# Substitutions in a minibinder against a Bacteroidaceae GNAT family N-acetyltransferase

The target is a GNAT family N-acetyltransferase from Bacteroidaceae.

Target sequence: MTEEALRTIDTLIIAFAANKPIGFMCIQDQKIEALFLAPGHIGKGIGKRLIRLAINRYKAFYIDVNEQNAQATDIYRHLGFEVFRRNETDSQGNPFPILHMQLKLHKGGR

Starting binder: QPLSTAEKIRELMRSARTMSPEEAAEAAAEFGRRNGREEPLPDDDPPPLLIKYDLREANRAALQ

Modelled complex:
């Protein structure tokens, strides 16, 4: 059922280390729809590099993140994303707040 | 209630019961290889290796 999850995605990027997949990123309509990294590769700049690639090459200026994921939220803030909306529940209505973030570029127009 | 893409992927990892983040990346890589058009990323991207899959054509064809 991986196909169903990726059915609406335009761009899928896979990260490899030592010939092994260690993470992936999904981009759709100027938004990072998913970003997952193996725990041993978090905090080594790989996520930051992927997010910069998404911004620079795919103009992915939006991301949604669970509020409880403070590590990811801190990374996004350091890269210039800011929260512009918060939902108290996820899309299924579960009590897991979602932060909607938008890149605040030095240049206007986004 | 529609799930976000991230929620769908996270649910797939949970539905596989023991799918690790590495196993999820492998499944995504296999999906990309089977369904996407592989495109190399620009030369100025240093390691780790990144492989891009363009899924637009396959996903458009599956809209029946």
């Amino acid at each position: 059922m991986t196909e169903e999850a990726l059915r609406t995605i335009d761009t899928l990027i896979i990260a490899f280390a030592a010939n092994k997949p260690i993470g992936f990123m999904c981009i759709q309509d100027q938004k990072i729809e998913a970003l997952f990294l193996a725990p041993g590769h978090i905090g080594k700049g790989i996520g930051k590099r992927l997010i910069r690639l998404a911004i620079n090459r795919y103009k992915a200026f939006y991301i949604d993140v669970n509020e409880q994921n403070a590590q990811a939220t801190d990374i996004y803030r350091h890269l210039g994303f800011e929260v512009f909306r918060r939902n108290e529940t996820d899309s299924q209505g579960n009590p897991f707040p979602i932060l909607h973030m938008q890149l605040k570029l030095h240049k206007g127009g986004r | 209630q529609p799930l976000s893409t991230a929620e769908k992927i996270r649910e797939l990892m949970r539905s596989a019961r023991t799918m690790s983040p590495e196993e999820a990346a492998e499944a995504a890589a296999e999906f990309g290889r089977r369904n996407g058009r592989e495109e190399p990323l620009p030369d100025d991207d240093p390691p780790p290796l990144l492989i891009k899959y363009d899924l637009r054509e396959a996903n458009r064809a599956a809209l029946q």

Nothing here is measured experimentally; structures and binding effects alike are computed predictions.

## The binder's helices and strand

Round 1 makes A6T, A29V and Y53E in the starting binder, our first template. A6, in helix 1, grazes target E33, and A29, in helix 2, rests on target I14 and P21. On the strand, Y53 pairs its backbone with target L12 and lies against target L12 and I14. The calculation disfavors the set, so the template stays. No reliable pose emerges. A carboxylate beside those nonpolar side chains is a plausible cause, though the other substitutions may contribute.

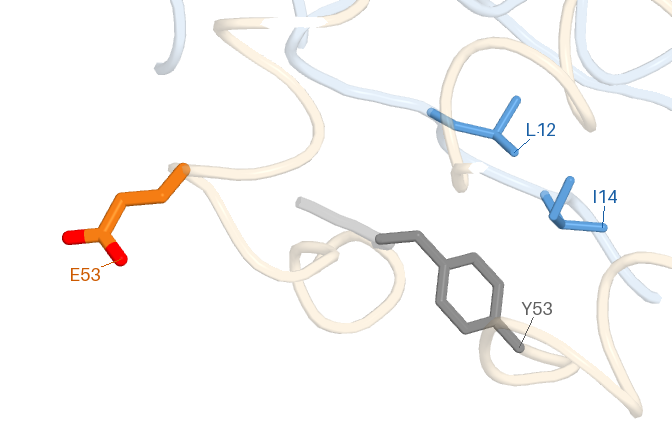
Y53E laid onto the earlier pose, with the old side chain gray, the new one orange and target L12 and I14 blue. Dashes in these pictures mark polar contacts in a single prediction; only those that persist from model to model count as bonds in the text.

Round 2 tries A6V, again beside target E33, with P48V. P48, just before the strand, touches target I46 and makes a backbone hydrogen bond to target R49. The modelled interaction gets stronger, and both substitutions enter the template. V48 keeps the proline's contacts, while V6 reaches target D64 and I98. The added nonpolar surface may help, even though Y53 loses its side-chain contact with target L12.

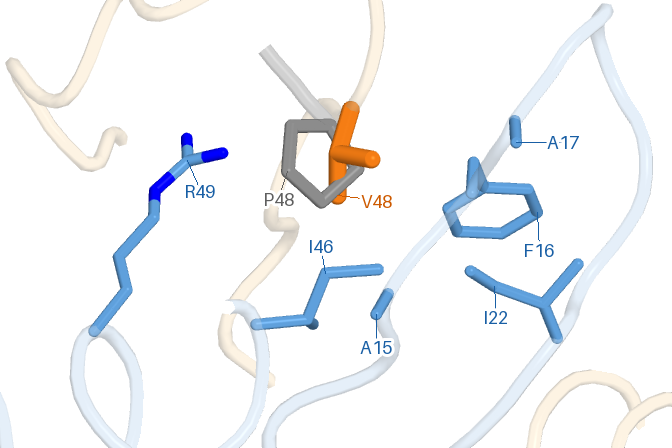
P48V among target F16, I22, I46 and R49.

Round 3 pairs K8G with N59Y. K8, in helix 1, only brushes target T8 and E33, whereas N59, in helix 3, hydrogen-bonds to the backbone of target L6, R7 and I9. The modelled interaction is about unchanged, and the template stands. G8 has no stable partner, and Y59 leans on target T8. New packing by M13 and L55 may offset the lost hydrogen bonds.

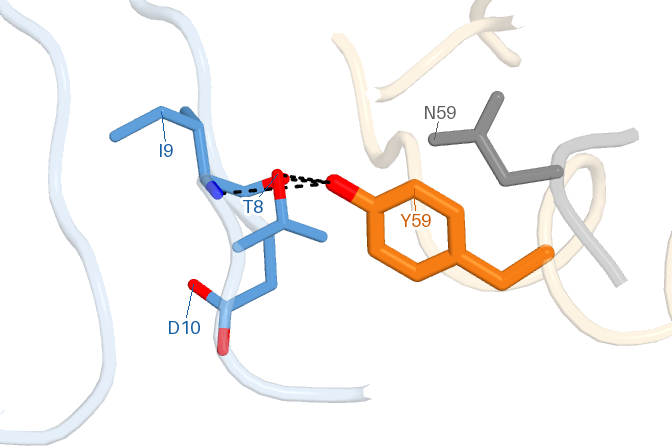
N59Y near target T8, I9 and D10, with the old binder laid onto the new pose.

## The strand and the loops

Round 4 combines S15K, D45G and L50Q. S15, in helix 1, skims target M1 and T2, and loop residue D45 makes a backbone hydrogen bond to target R49. The strand's L50 nestles against target A15, R49 and L50. The calculation strongly disfavors this variant, and it is dropped. It has no dependable pose. Glutamine probably suits that largely nonpolar patch poorly, and glycine could also loosen the loop.

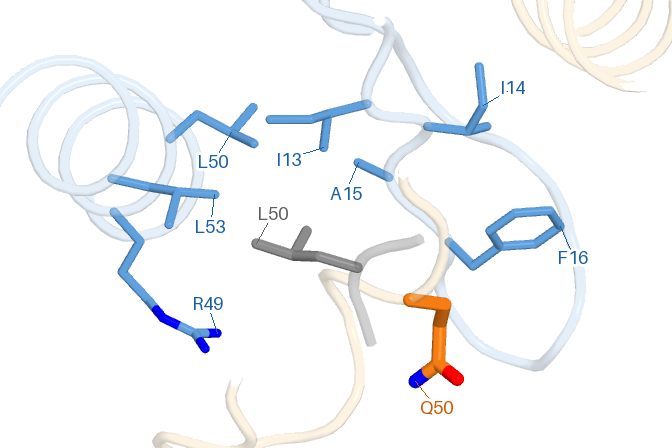
L50Q facing target I13, A15, R49 and L50.

Round 5 brings L3V, F31Y and K52Y. L3, near the N-terminus, has no lasting target contact. F31, in helix 2, sits on target E3 and L6, and the strand's K52 lies across target T11, I13 and Y58. The modelled interaction gets weaker, so none is kept. V3 and Y31 make no stable contact, and Y52 reaches target T11 and Y58 but misses I13. The losses at binder positions 31 and 52 could each account for the decline.

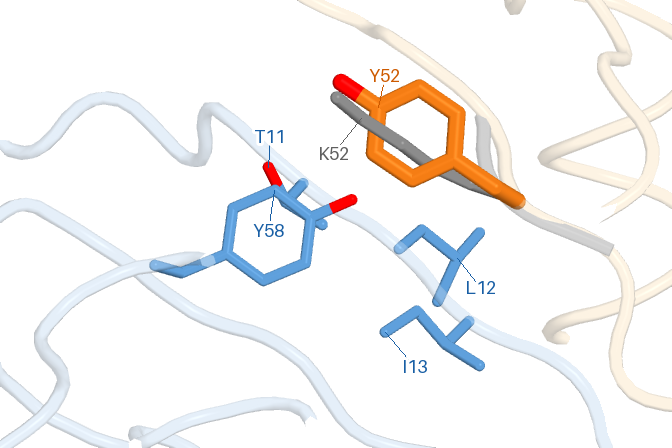
K52Y beside target T11, I13 and Y58.

Round 6 tests S4Y, A29L and V48L. S4, in the N-terminal loop, has no regular partner. A29 contacts target I14 and P21, and V48 contacts target I46 and R49. The calculation shows no real preference, leaving the template as it is. Y4 pairs its backbone with target I9, L29 adds target F16, and L48 packs on target R49 without the hydrogen bond. Meanwhile binder L50 loses target R49 and L55 loses target L12, so gains and losses may cancel.

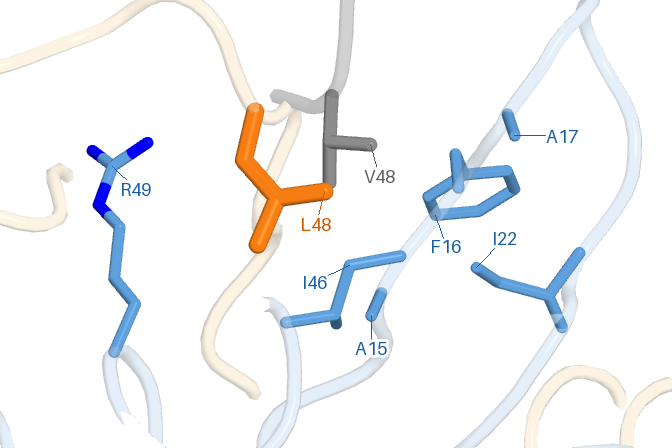
V48L near target F16, I22, I46 and R49.

Round 7 makes L50E, at the patch of target A15, R49 and L50, together with R56K in helix 3, where the arginine lies on target D10. The pair is heavily disfavored by the calculation and discarded. The binder cannot be placed with confidence. Since lysine preserves the positive charge, L50E is the likelier cause. As in round 4, a polar group replaces the leucine, and the nearby target R49 apparently does not compensate.

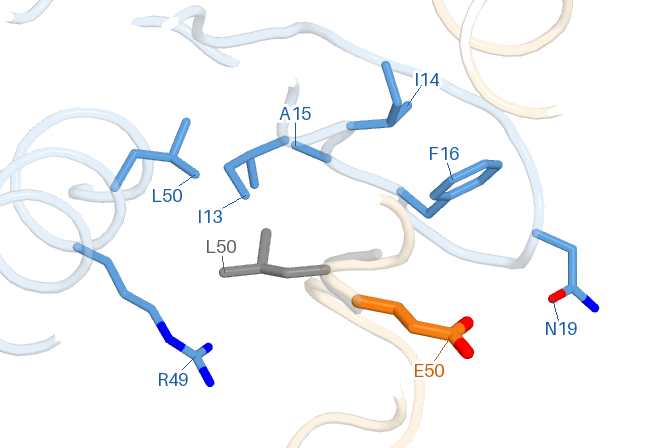
L50E with target I13, A15, R49 and L50.

Round 8 tries S15R and L49G. S15 hardly reaches target M1 and T2, and L49 pairs its backbone with target F16 at the start of the strand. The modelled interaction holds roughly steady, and the template is retained. R15 finds no lasting partner, while G49 preserves the pairing. That suggests binder position 49 works mainly through its backbone.

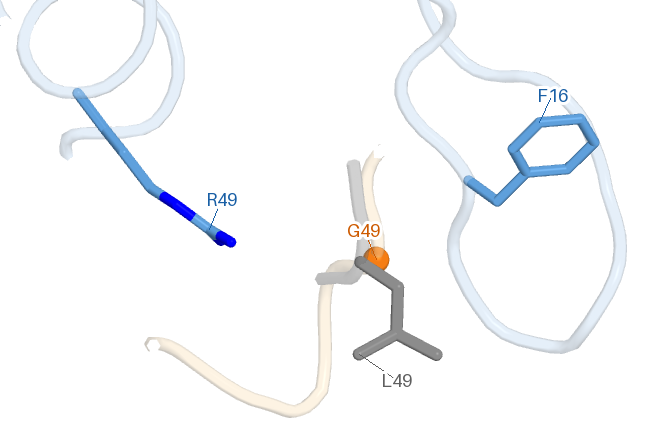
L49G next to target F16 and R49.

Round 9 makes L49R and K52A, replacing the leucine paired with target F16 and the lysine spanning target T11, I13 and Y58. This combination is favored by the calculation and becomes the template. R49 of the binder keeps the backbone pairing, and A52 only grazes target L12, I13 and Y58. In the binder's loop, E39 gains a hydrogen bond to target Y58, and the P40 backbone gains one to target R57. Removing the lysine may make room for that loop, although the arginine's share is unknown.

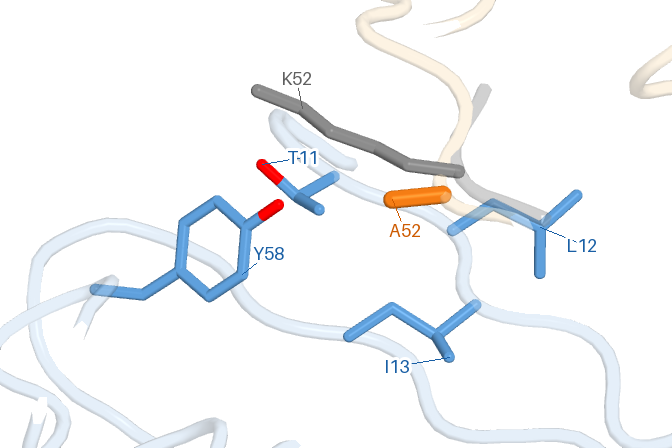
K52A opposite target T11, L12, I13 and Y58.

## The N-terminal segment and the strand's side chains

Round 10 introduces S4F, I9V and I51V. S4 still lacks a steady contact, binder I9 in helix 1 touches target F36, and I51 pairs with target I14 while resting on target F16. The modelled interaction strengthens, and all three are carried forward. The pose shifts: F4 pairs its backbone with target I9 and packs against target I9, L12 and C26. V9 meets target I9 and C26, V6 pairs with target R7, and V51 keeps the isoleucine's contacts. F31 leaves target E3 and L6. A better-anchored N-terminus is a reasonable explanation, but no single substitution can take the credit, and tyrosine made the same backbone pairing in round 6 without a net gain.

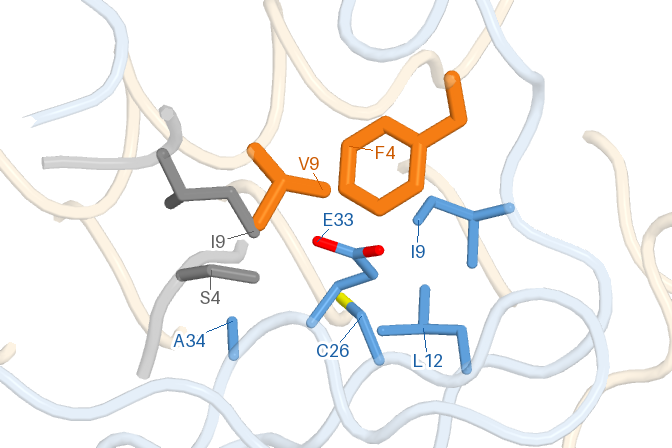
S4F and I9V near target I9, L12 and C26, with the old binder laid onto the new pose.

Round 11 combines F31M, P46G and L50F. F31 now just skims target L12, loop residue P46 has no stable contact, and binder L50 still sits on target A15, R49 and L50. The calculation rates the variant about level with the template, which stays. M31 settles on target L12, and F50 extends the leucine's contacts to target I13 and I46. G46 finds no partner, and D45 loses its hydrogen bond to target R49. The patch seems to accept a larger nonpolar group.

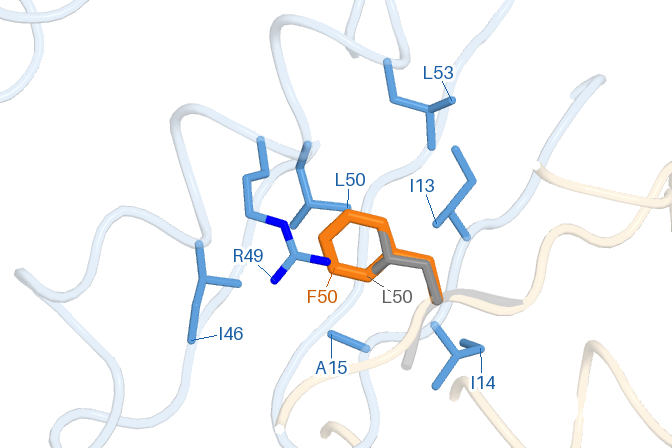
L50F against target I13, A15, I46, R49 and L50.

Round 12 tests L41W, L50S and Y53F. Loop residue L41 rests on target L53 and R57, binder L50 fills its usual patch, and Y53 pairs with target L12 and touches target I14. A weaker modelled interaction results, and the set is left behind. F53 keeps the tyrosine's contacts, but W41 loses target L53 and S50 scarcely reaches its neighbors. N59 also drops a hydrogen bond to target T8. Reduced nonpolar packing at binder positions 41 and 50 is the likely cost.

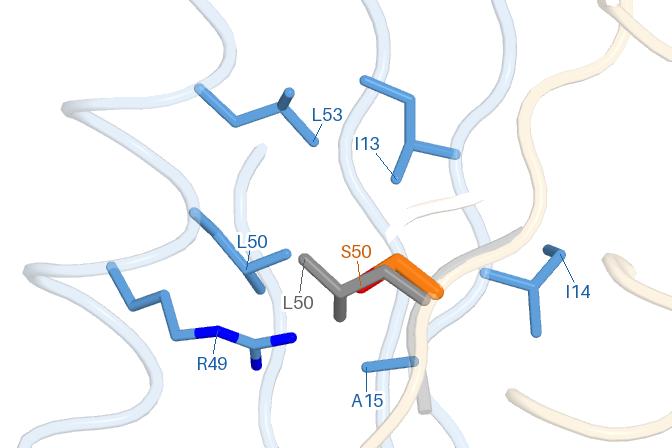
L50S near target I13, A15, R49 and L50.

## Helix 3, the strand and helix 2

Round 13 makes E39A, D54E and R56F. E39 hydrogen-bonds to target Y58, D54 at the strand's end brushes target D10, and R56 lies on that same aspartate. The modelled interaction gets much weaker, so the template is unchanged. A39 loses its contact, E54 only skims the target, and F56 moves to target L6 and T8. The pose shifts, giving helix 3 new backbone pairing but pulling F4 away from target I9 and L12. Losing the F4 and E39 anchors probably outweighs that gain.

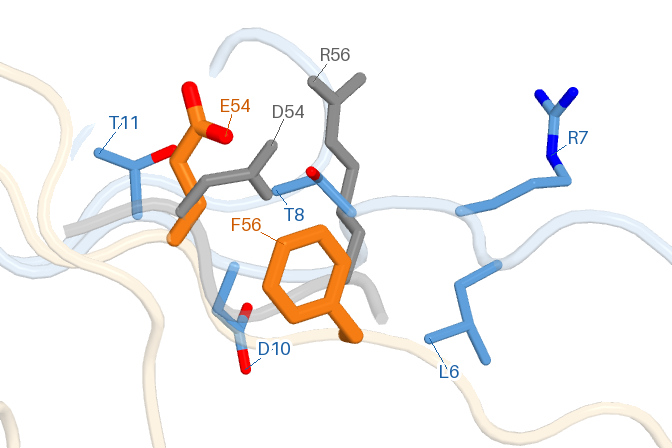
R56F and D54E near target L6, T8, D10 and T11.

Round 14 tries R10Q, R49I and L55D. R10, in helix 1, forms a salt bridge with target E4, and binder R49 pairs with and lies against target F16. L55, in helix 3, packs on target I9 and L12 and pairs its backbone with target D10. The calculation disfavors these by a wide margin, and none is adopted. No trustworthy pose is found. Aspartate would put a charge against nonpolar residues and near target D10, while glutamine cannot form the salt bridge. Either could matter.

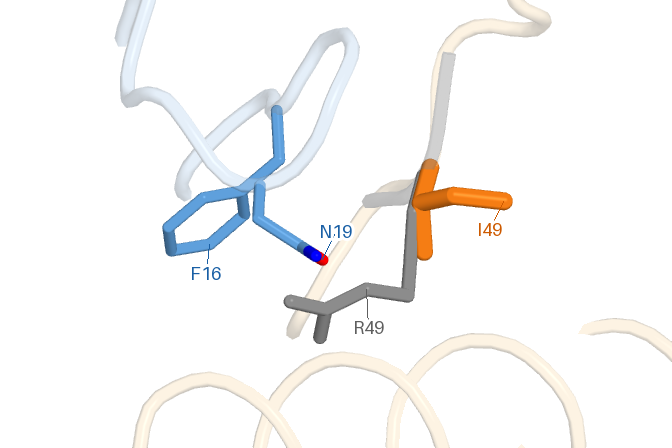
R49I beside target F16 and N19.

Round 15 pairs A24L with A52Y. A24, in helix 2, grazes target F24, and A52 lightly meets target L12, I13 and Y58. The modelled interaction weakens sharply, and both alanines stay. L24 packs on target F24 and F36, and Y52 on target T11 and Y58, but E39 loses its hydrogen bond to target Y58 and E7 loses target A5. Tyrosine at binder position 52 was also part of round 5's decline, so its bulk is suspect, though it is never tested alone.

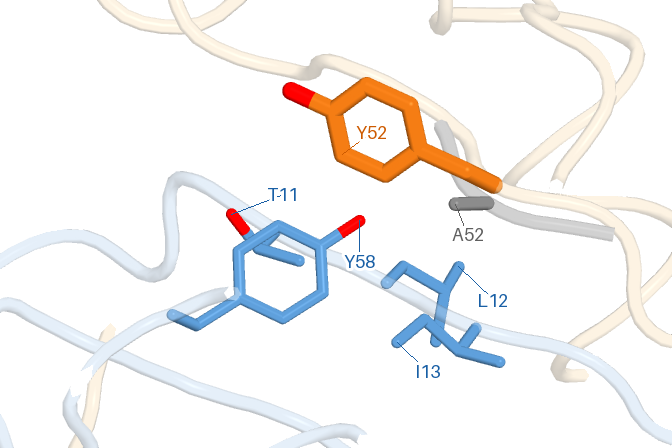
A52Y facing target T11, I13 and Y58.

Round 16 makes F31M and L50F without P46G. The template's F31 skims target L12, and its L50 contacts target A15, R49 and L50. There is little change in the modelled interaction, and the template remains. Again M31 reaches target L12, and F50 adds target I13 and I46. The contacts do not explain why this extra packing brings no benefit. The similar result in round 11 suggests P46G matters little.

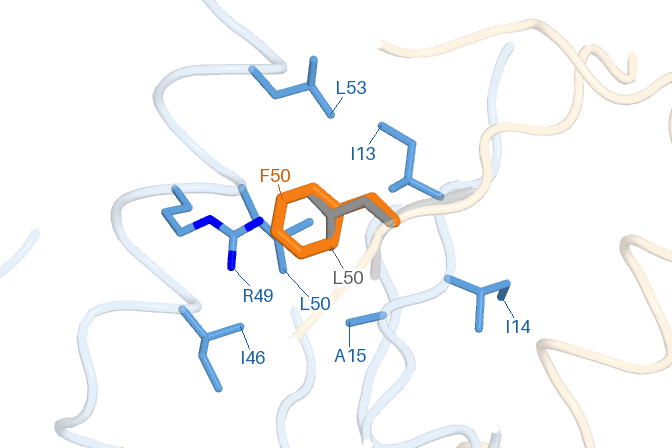
L50F among target I13, A15, I46, R49 and L50.

## The whole interface

The best design is the one from round 10, carrying S4F, A6V, I9V, P48V, L49R, I51V and K52A. The calculation strongly favors it over the start and predicts its interface with confidence.

Final binder: QPLFTVEKVRELMRSARTMSPEEAAEAAAEFGRRNGREEPLPDDDPPVRLVAYDLREANRAALQ

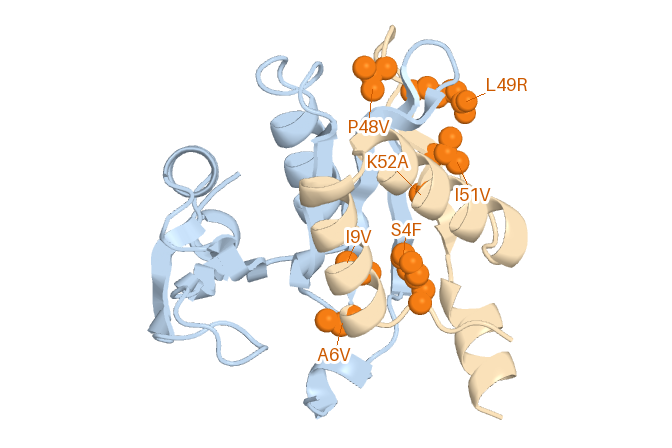
The final complex, with the target pale blue, the binder pale orange and side chains that differ from the start as orange spheres.

The predictions favor a binder strand whose positions 49, 51 and 53 pair with target F16, I14 and L12. Position 49 tolerates varied side chains. The favored pattern has a large nonpolar residue at 50, a branched nonpolar one at 51, a small one at 52 and an aromatic ring at 53.

On one side of that strand, they favor F4, V6 and V9 along the target's N-terminal stretch and C26, L55 on target I9 and L12, and R10 opposite target E4. On the other, they favor V48 on target I46, L41 on target L53, and E39 reaching target Y58.

Variants with polar or acidic residues at binder position 50, acidic ones at 53 or 55, or tyrosine at 52 are all disfavored. Each came with other substitutions, so these cautions remain inferences.